Mutations in a minibinder against a bacterial DinB family protein

Target, DinB family protein: MQMSKMMIQPRLDYFHMIHGVTRRIVDQIPADKLDYKPTDAVRTFSETVQHMYGCLDSMMKMTKEGTFCEDTKADIKTKADLNKFVDDMFASAMKTWESVTDAELNRKVDAYGTSFDAWQFPFFAVDEHWHHRGALTIYLRMLGIAPIMIYDYQG

Starting binder: MRKFTEEERLKIIEELAKKFNLDLEEFKEYVYAYAEKYGVDINELMENLEELAKSKDSRPNIGSPAYYVFQTLLDFMRIAYFKRRRR

Computed backbone of the complex, before any changes:
Amino acid sequence: MQMSKMMIQPRLDYFHMIHGVTRRIVDQIPADKLDYKPTDAVRTFSETVQHMYGCLDSMMKMTKEGTFCEDTKADIKTKADLNKFVDDMFASAMKTWESVTDAELNRKVDAYGTSFDAWQFPFFAVDEHWHHRGALTIYLRMLGIAPIMIYDYQG
Amino acid sequence: MRKFTEEERLKIIEELAKKFNLDLEEFKEYVYAYAEKYGVDINELMENLEELAKSKDSRPNIGSPAYYVFQTLLDFMRIAYFKRRRR
Repeated sequence: MQMSKMMIQPRLDYFHMIHGVTRRIVDQIPADKLDYKPTDAVRTFSETVQHMYGCLDSMMKMTKEGTFCEDTKADIKTKADLNKFVDDMFASAMKTWESVTDAELNRKVDAYGTSFDAWQFPFFAVDEHWHHRGALTIYLRMLGIAPIMIYDYQG
Repeated sequence: MRKFTEEERLKIIEELAKKFNLDLEEFKEYVYAYAEKYGVDINELMENLEELAKSKDSRPNIGSPAYYVFQTLLDFMRIAYFKRRRR
């Protein structure tokens, strides 16, 4: 069975919608708490956000290029760096998606010890996003900050 | 690509609505609205939905394209729901 770009476009539109909420959650992270983590066994605020958006960028590239790509990384020291990274990674991922063709979607990609269809990586990016966004909301509450409500979509 | 008659499409939609406990008339409306909005050929969409409806094990094959097409249909339904609420 062949997958078409327009058949899965709603997944990208949905991601745009949830990204809008997440971007405001990132705004809630205090500038002096980027390295906060509740225990040494988990990622910090900054590392969690970097993974969410670095893997969004890399997974979209895996769809486009048909090869494994490691998470996109940057040297993040300040809140301004983190905000720029989030904005840049989302814009980069959407630009990459604009360029993807139906033929590219249907290639096999070897990754994580197995083989996937290239069209699966946008779905995996959404899964990663939800998984890690949960952690961000708990970190905020542990600092006494009420996170933006999950369904508080803005136009 | 297979061509589906209106009767064949409605049967598949009904089977999926039953399998996943969805409101039949609402789900039917979303299927056609999805195809129209995104310019998806209705026969391509129905091919995927037919495959999902025919699963005899009552468990979706989460590695199959048909499963992911259904997930994107649900994404569309969610988007449409929240856009109505925004006015």

All structures and changes in binding described here are a computer model's predictions, not measurements.

1. Q: The starting binder is the first baseline, the best design so far. Its E47, in helix 3, has no steady target contact, while F76, in helix 4, rests on target P10. What does E47->R/F76->I do? A: The mutant ranks far worse, with no reliable bound structure, and is dropped. Isoleucine may cover the proline less well than a flat ring does, but the charge reversal at 47 could also contribute.

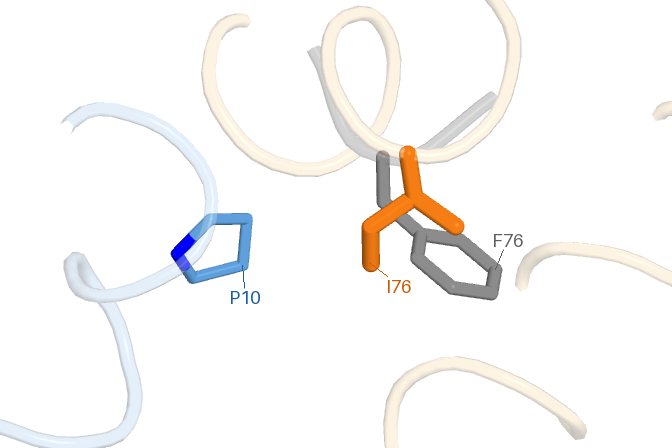
F76->I beside target P10, with the old side chain in gray, the new one in orange and the target in blue. These views use one predicted model apiece and draw its polar contacts as dashes; the text follows the consensus of the predictions, so the two can differ.

2. Q: Binder T72, in helix 4, hydrogen-bonds to the backbone of target M7 and touches I8, P10 and F123. How does T72->S fare? A: It ranks better and becomes the baseline. Serine keeps the hydrogen bond and the I8 contact while giving up P10 and F123. The hydroxyl seems to be the useful part, and threonine's extra methyl may crowd a tight site.

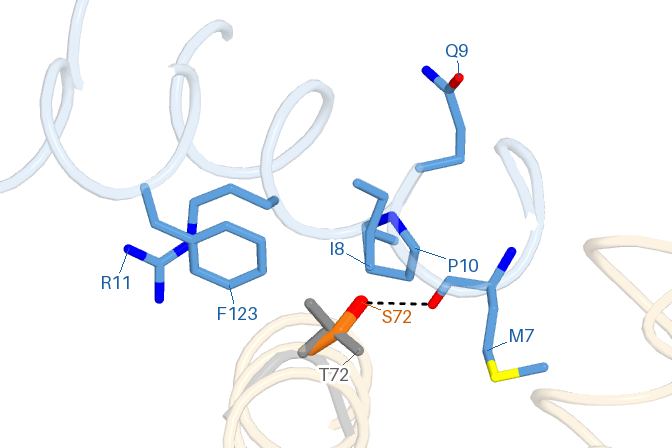
T72->S among target M7, I8, P10 and F123.

3. Q: Binder S72 bonds to the target's M7 backbone and touches I8, and F82, late in helix 4, lies against target Y153. What follows from S72->K/F82->L? A: A large predicted loss, with no convincing complex, so the baseline stands. Lysine probably cannot fit its long, charged side chain where a small hydroxyl meets the backbone, though this pair does not separate the two mutations.

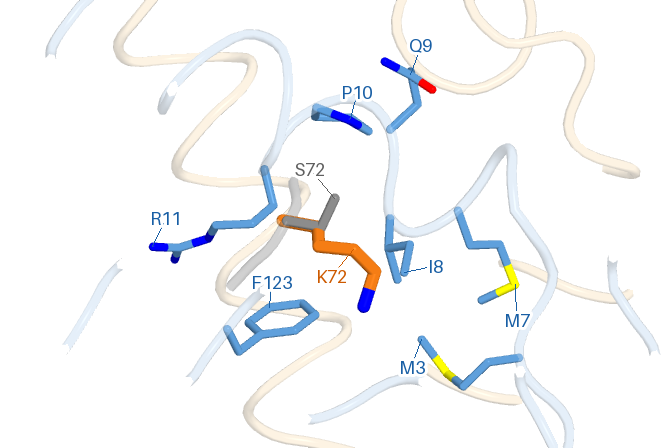
S72->K near target M7, I8, P10 and F123.

4. Q: Binder D75, in helix 4, forms a salt bridge with target R11 and lies against P10, R11 and Y14. What is the effect of D75->G? A: The mutant underperforms in silico and is set aside. Glycine only grazes Y14, and the salt bridge is gone. Binder S72 also loses its bond to target M7, although it gains contact with P10, as binder Y38 does with target D13. The lost polar interactions likely explain the drop, perhaps along with glycine's tendency to loosen a helix.

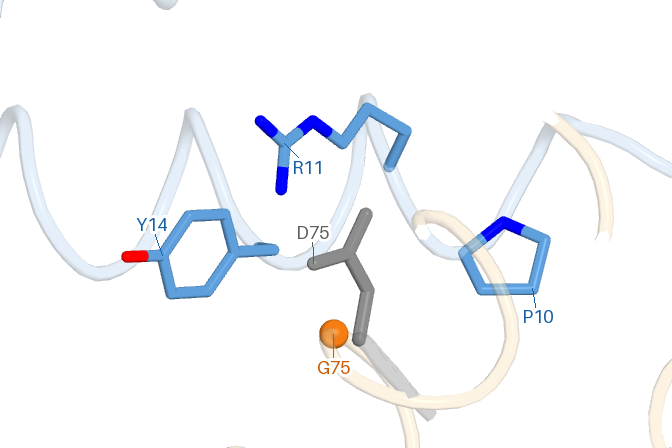
D75->G facing target P10, R11 and Y14.

5. Q: Binder V40, in a loop, touches target M6 and M7, and binder F76 covers target P10. How does V40->I/F76->L compare with the baseline? A: It ranks worse and is not kept. I40 has the same partners as valine, but L76 hardly reaches P10, and binder S72 shifts from target I8 to P10. Both mutants that remove the F76 ring lose ground, which suggests that it suits the proline, although each carries a second mutation.

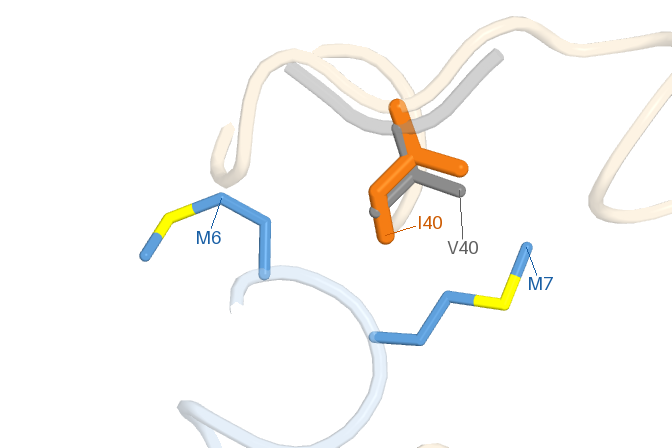
V40->I next to target M6 and M7.

6. Q: In binder helix 4, P65 touches target M1 and W119, while Y68 lies against W119 and F123 and hydrogen-bonds to Q120. What comes of P65->V/Y68->M? A: A predicted gain, and both mutations enter the baseline. V65 adds target Q2 and M3 to the proline's contacts. M68 stays on W119 and F123 without the hydrogen bond, and binder Q71 leaves F123. Valine may gather the target's N-terminal residues more fully, and flexible methionine may mould to the aromatic rings, but the credit cannot be divided.

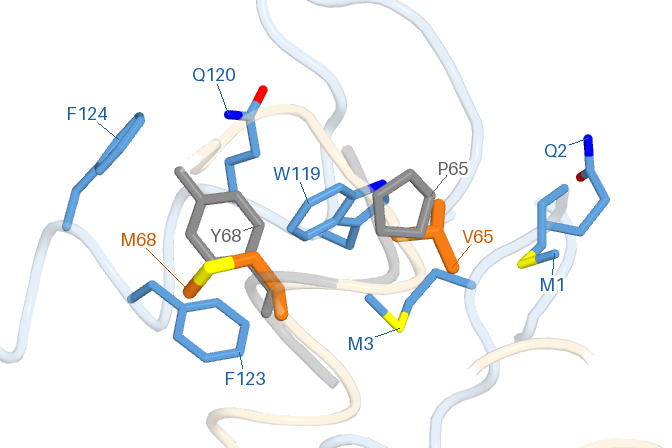
P65->V/Y68->M with target M1, Q2, M3, W119, Q120 and F123.

7. Q: Binder Y34, in helix 2, sits on target M7 and P10 and hydrogen-bonds to the M7 backbone. Binder Y81, in helix 4, makes no lasting target contact. What does the model make of Y34->F/Y81->R? A: The mutant outperforms the baseline in silico and replaces it. F34 stays on M7 and P10 without the hydrogen bond, and R81 remains clear of the target. Binder L45 now reaches target M7, and binder F82 trades target Y151 for M17. Removing the hydroxyl may let nonpolar groups close around M7, though an indirect effect of R81 is also possible.

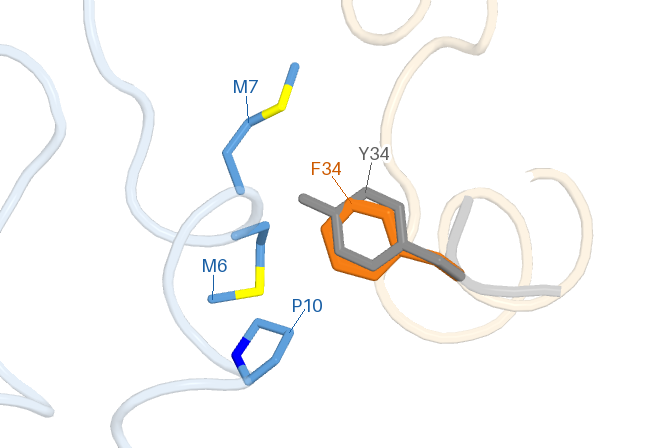
Y34->F beside target M6, M7 and P10.

8. Q: Binder R78, in helix 4, both leans on and hydrogen-bonds to target Y14. Where does R78->Y rank? A: About level with the baseline, which is retained. Y78 still touches Y14, but it also reaches target Y153 and moves its hydrogen bond there. Meanwhile binder F82 loses target M17. The gains and losses may simply cancel.

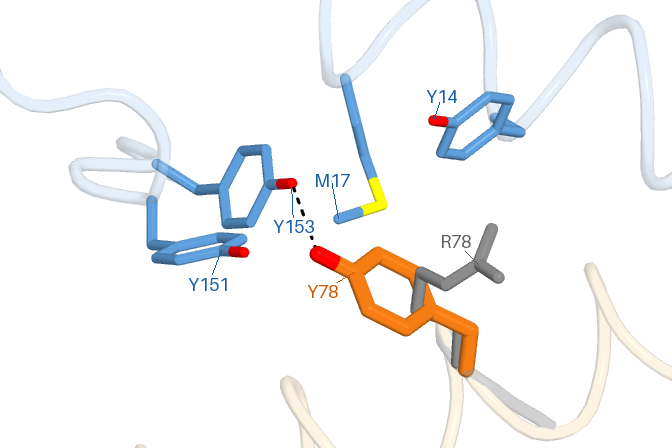
R78->Y among target Y14, M17, Y151 and Y153.

9. Q: Binder V65 touches target M1, Q2, M3 and W119, and binder S72 meets the target's M7 backbone and I8. What happens with V65->W/S72->Y? A: By the model, this mutant is far less likely to bind, and it is discarded. No dependable bound arrangement emerges. Either large ring could hold helix 4 away from the target. Together with the lysine mutant, this suggests little spare room at 72, though neither tests that position alone.

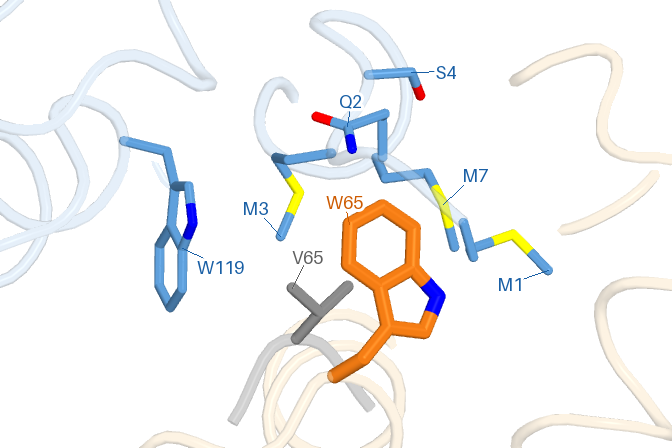
V65->W near target M1, Q2, M3 and W119.

10. Q: Binder N48, in helix 3, touches target M1, which binder V65 also contacts along with Q2, M3 and W119. How does N48->T/V65->G perform? A: It ranks worse, leaving the baseline unchanged. T48 still meets M1, but G65 only brushes M1, M3 and W119. Other contacts disappear too: binder L45 with target M7, binder E51 with target M1, and the hydrogen bond from the binder's I62 backbone to target Q120. Losing the side chain at 65 plausibly loosens this whole region, although T48 may share the responsibility.

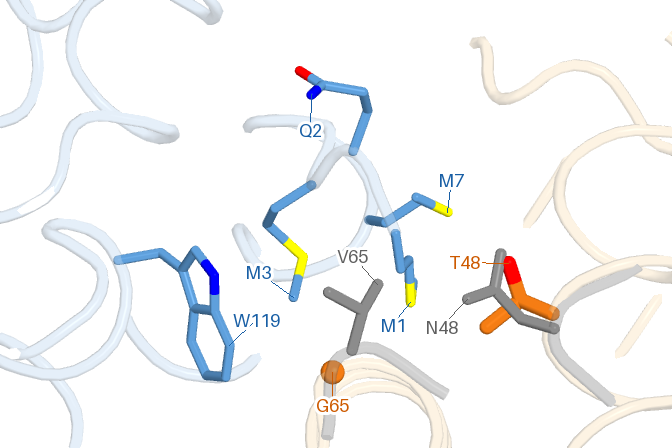
N48->T/V65->G with target M1, Q2, M3 and W119.

11. Q: In binder helix 2, F34 covers target M7 and P10, while Y38 touches Q9 and P10 and hydrogen-bonds to D13. What is the outcome of F34->D/Y38->F? A: The predicted loss is large, the model cannot place the binder with confidence, and neither mutation is kept. Aspartate would put a charge against a nonpolar patch, and phenylalanine lacks the hydroxyl that bonds to D13. Either could be costly.

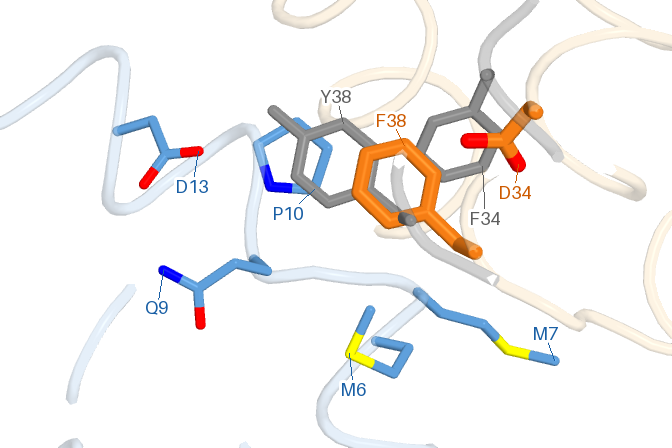
F34->D/Y38->F around target M7, Q9, P10 and D13.

12. Q: Binder F34 lies on target M7 and P10, and binder I79, in helix 4, touches target D13, Y14 and M17. What does F34->W/I79->V bring? A: It underperforms by a wide margin in silico and is dropped. W34 keeps both partners, while the shorter V79 holds Y14 and M17 but loses D13. Binder Y38 gains target M6, and binder S72 loses target I8. The larger ring may shift the fit, or valine may leave a gap, but these modest contact changes do not explain so large a fall.

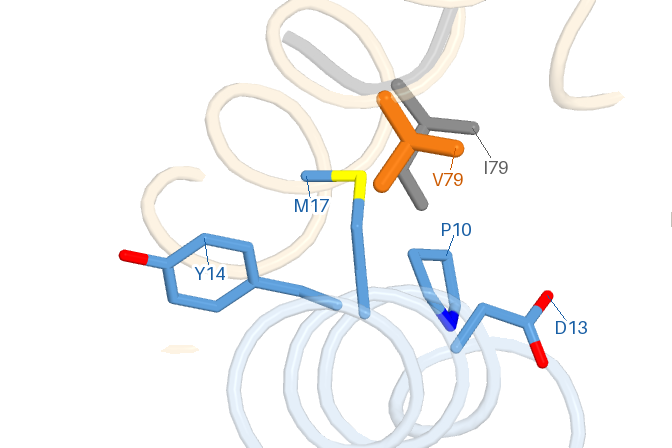
I79->V beside target D13, Y14 and M17.

13. Q: Binder F82 now rests against target M17 and Y153. What does F82->L do on its own? A: The ranking is essentially unchanged, so F82 stays. Leucine reaches the same residues, suggesting that a nonpolar side chain serves here without being aromatic. This also points to lysine as the main problem in mutant 3, although the baseline was different then.

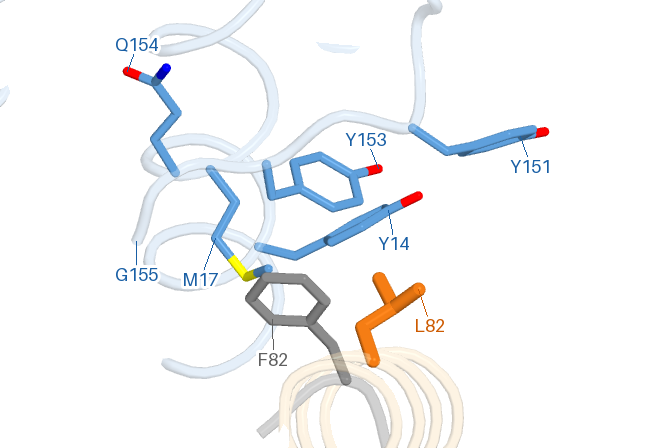
F82->L near target Y14, M17 and Y153.

14. Q: Binder V65 spans the target's M1, Q2 and M3 and its W119. How does V65->L fare? A: By the model, it is less likely to bind, and valine is retained. Leucine keeps M1, Q2 and M3 but loses W119. Valine's compact, branched shape seems to reach both parts of the target, whereas a longer side chain fits less well despite being similarly nonpolar.

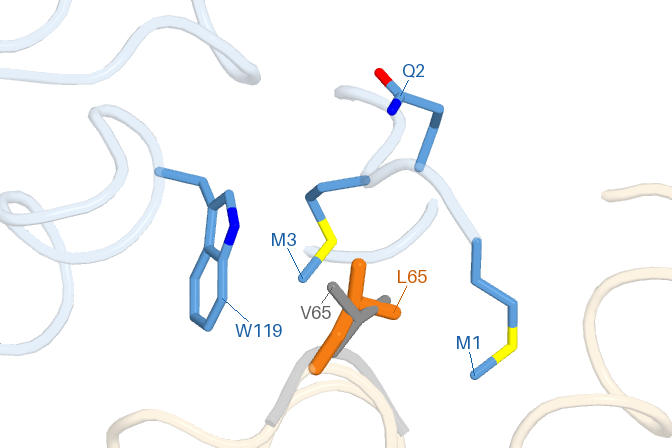
V65->L among target M1, Q2, M3 and W119.

15. Q: Binder Y38 touches target Q9 and P10 and hydrogen-bonds to D13, while binder I79 meets target D13, Y14 and M17. What results from Y38->R/I79->M? A: The mutant ranks far worse and is not carried forward. R38 forms a salt bridge with D13 but gives up Q9 and P10, while M79 keeps isoleucine's partners and adds P10. An exposed salt bridge may be a poor substitute for the ring's packing, though methionine could also fit badly despite its added reach.

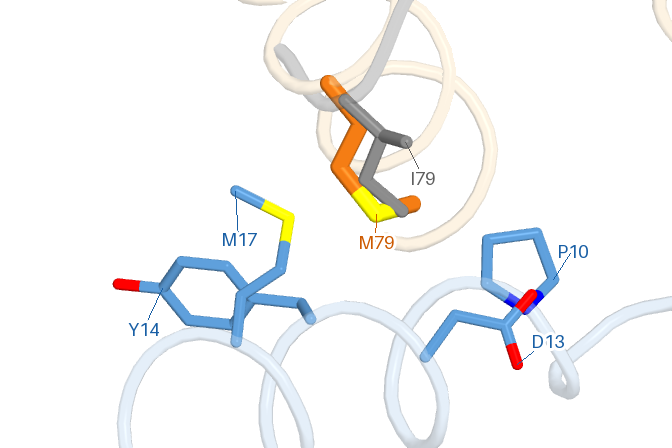
I79->M facing target P10, D13, Y14 and M17.

The best design overall is mutant 7, which carries Y34->F/P65->V/Y68->M/T72->S/Y81->R. It ranks far better than the starting binder, and the model is confident in its interface.

Final binder: MRKFTEEERLKIIEELAKKFNLDLEEFKEYVYAFAEKYGVDINELMENLEELAKSKDSRPNIGSVAYMVFQSLLDFMRIARFKRRRR

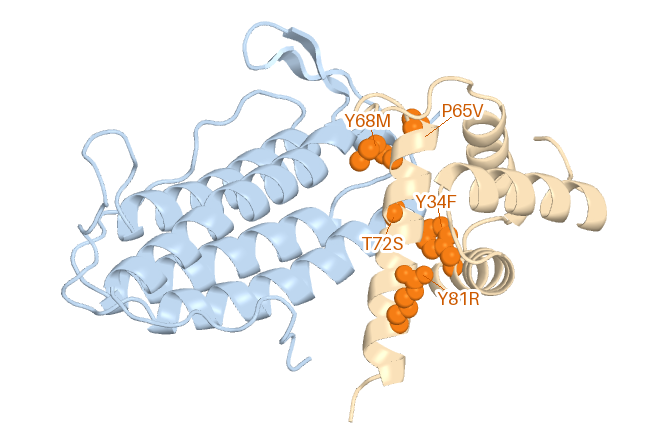
The whole final complex, with the target in pale blue, the binder in pale orange and the side chains that differ from the start as orange spheres.

Against this target, the predictions favor close nonpolar packing along its N-terminal stretch, supported by a few polar anchors. Binder helix 4 carries most of the interface. It does best with a small hydroxyl at 72 to meet the target's M7 backbone, aspartate at 75 to pair with target R11, and compact valine at 65 between target M1 to M3 and W119. Each of these has support from a single mutation.

Less certainly, because the evidence comes from paired mutations, the predictions favor phenylalanine at binder 34 and 76 around target P10, methionine at 68 against target W119 and F123, and isoleucine at 79 against target Y14 and M17. They also favor tyrosine at binder 38, which supplies both a ring for target Q9 and P10 and a hydroxyl for D13. The far end of helix 4 is more tolerant, accepting arginine or tyrosine at 78 and phenylalanine or leucine at 82.

The model's results argue against bulk at binder 72, glycine or a larger side chain at 65, and removal of the acid at 75. Aspartate or tryptophan at 34 and loss of the ring at 38 or 76 also appear only in mutants that rank worse. A new contact or salt bridge does not by itself bring a predicted gain, and fit to the available space appears to matter more.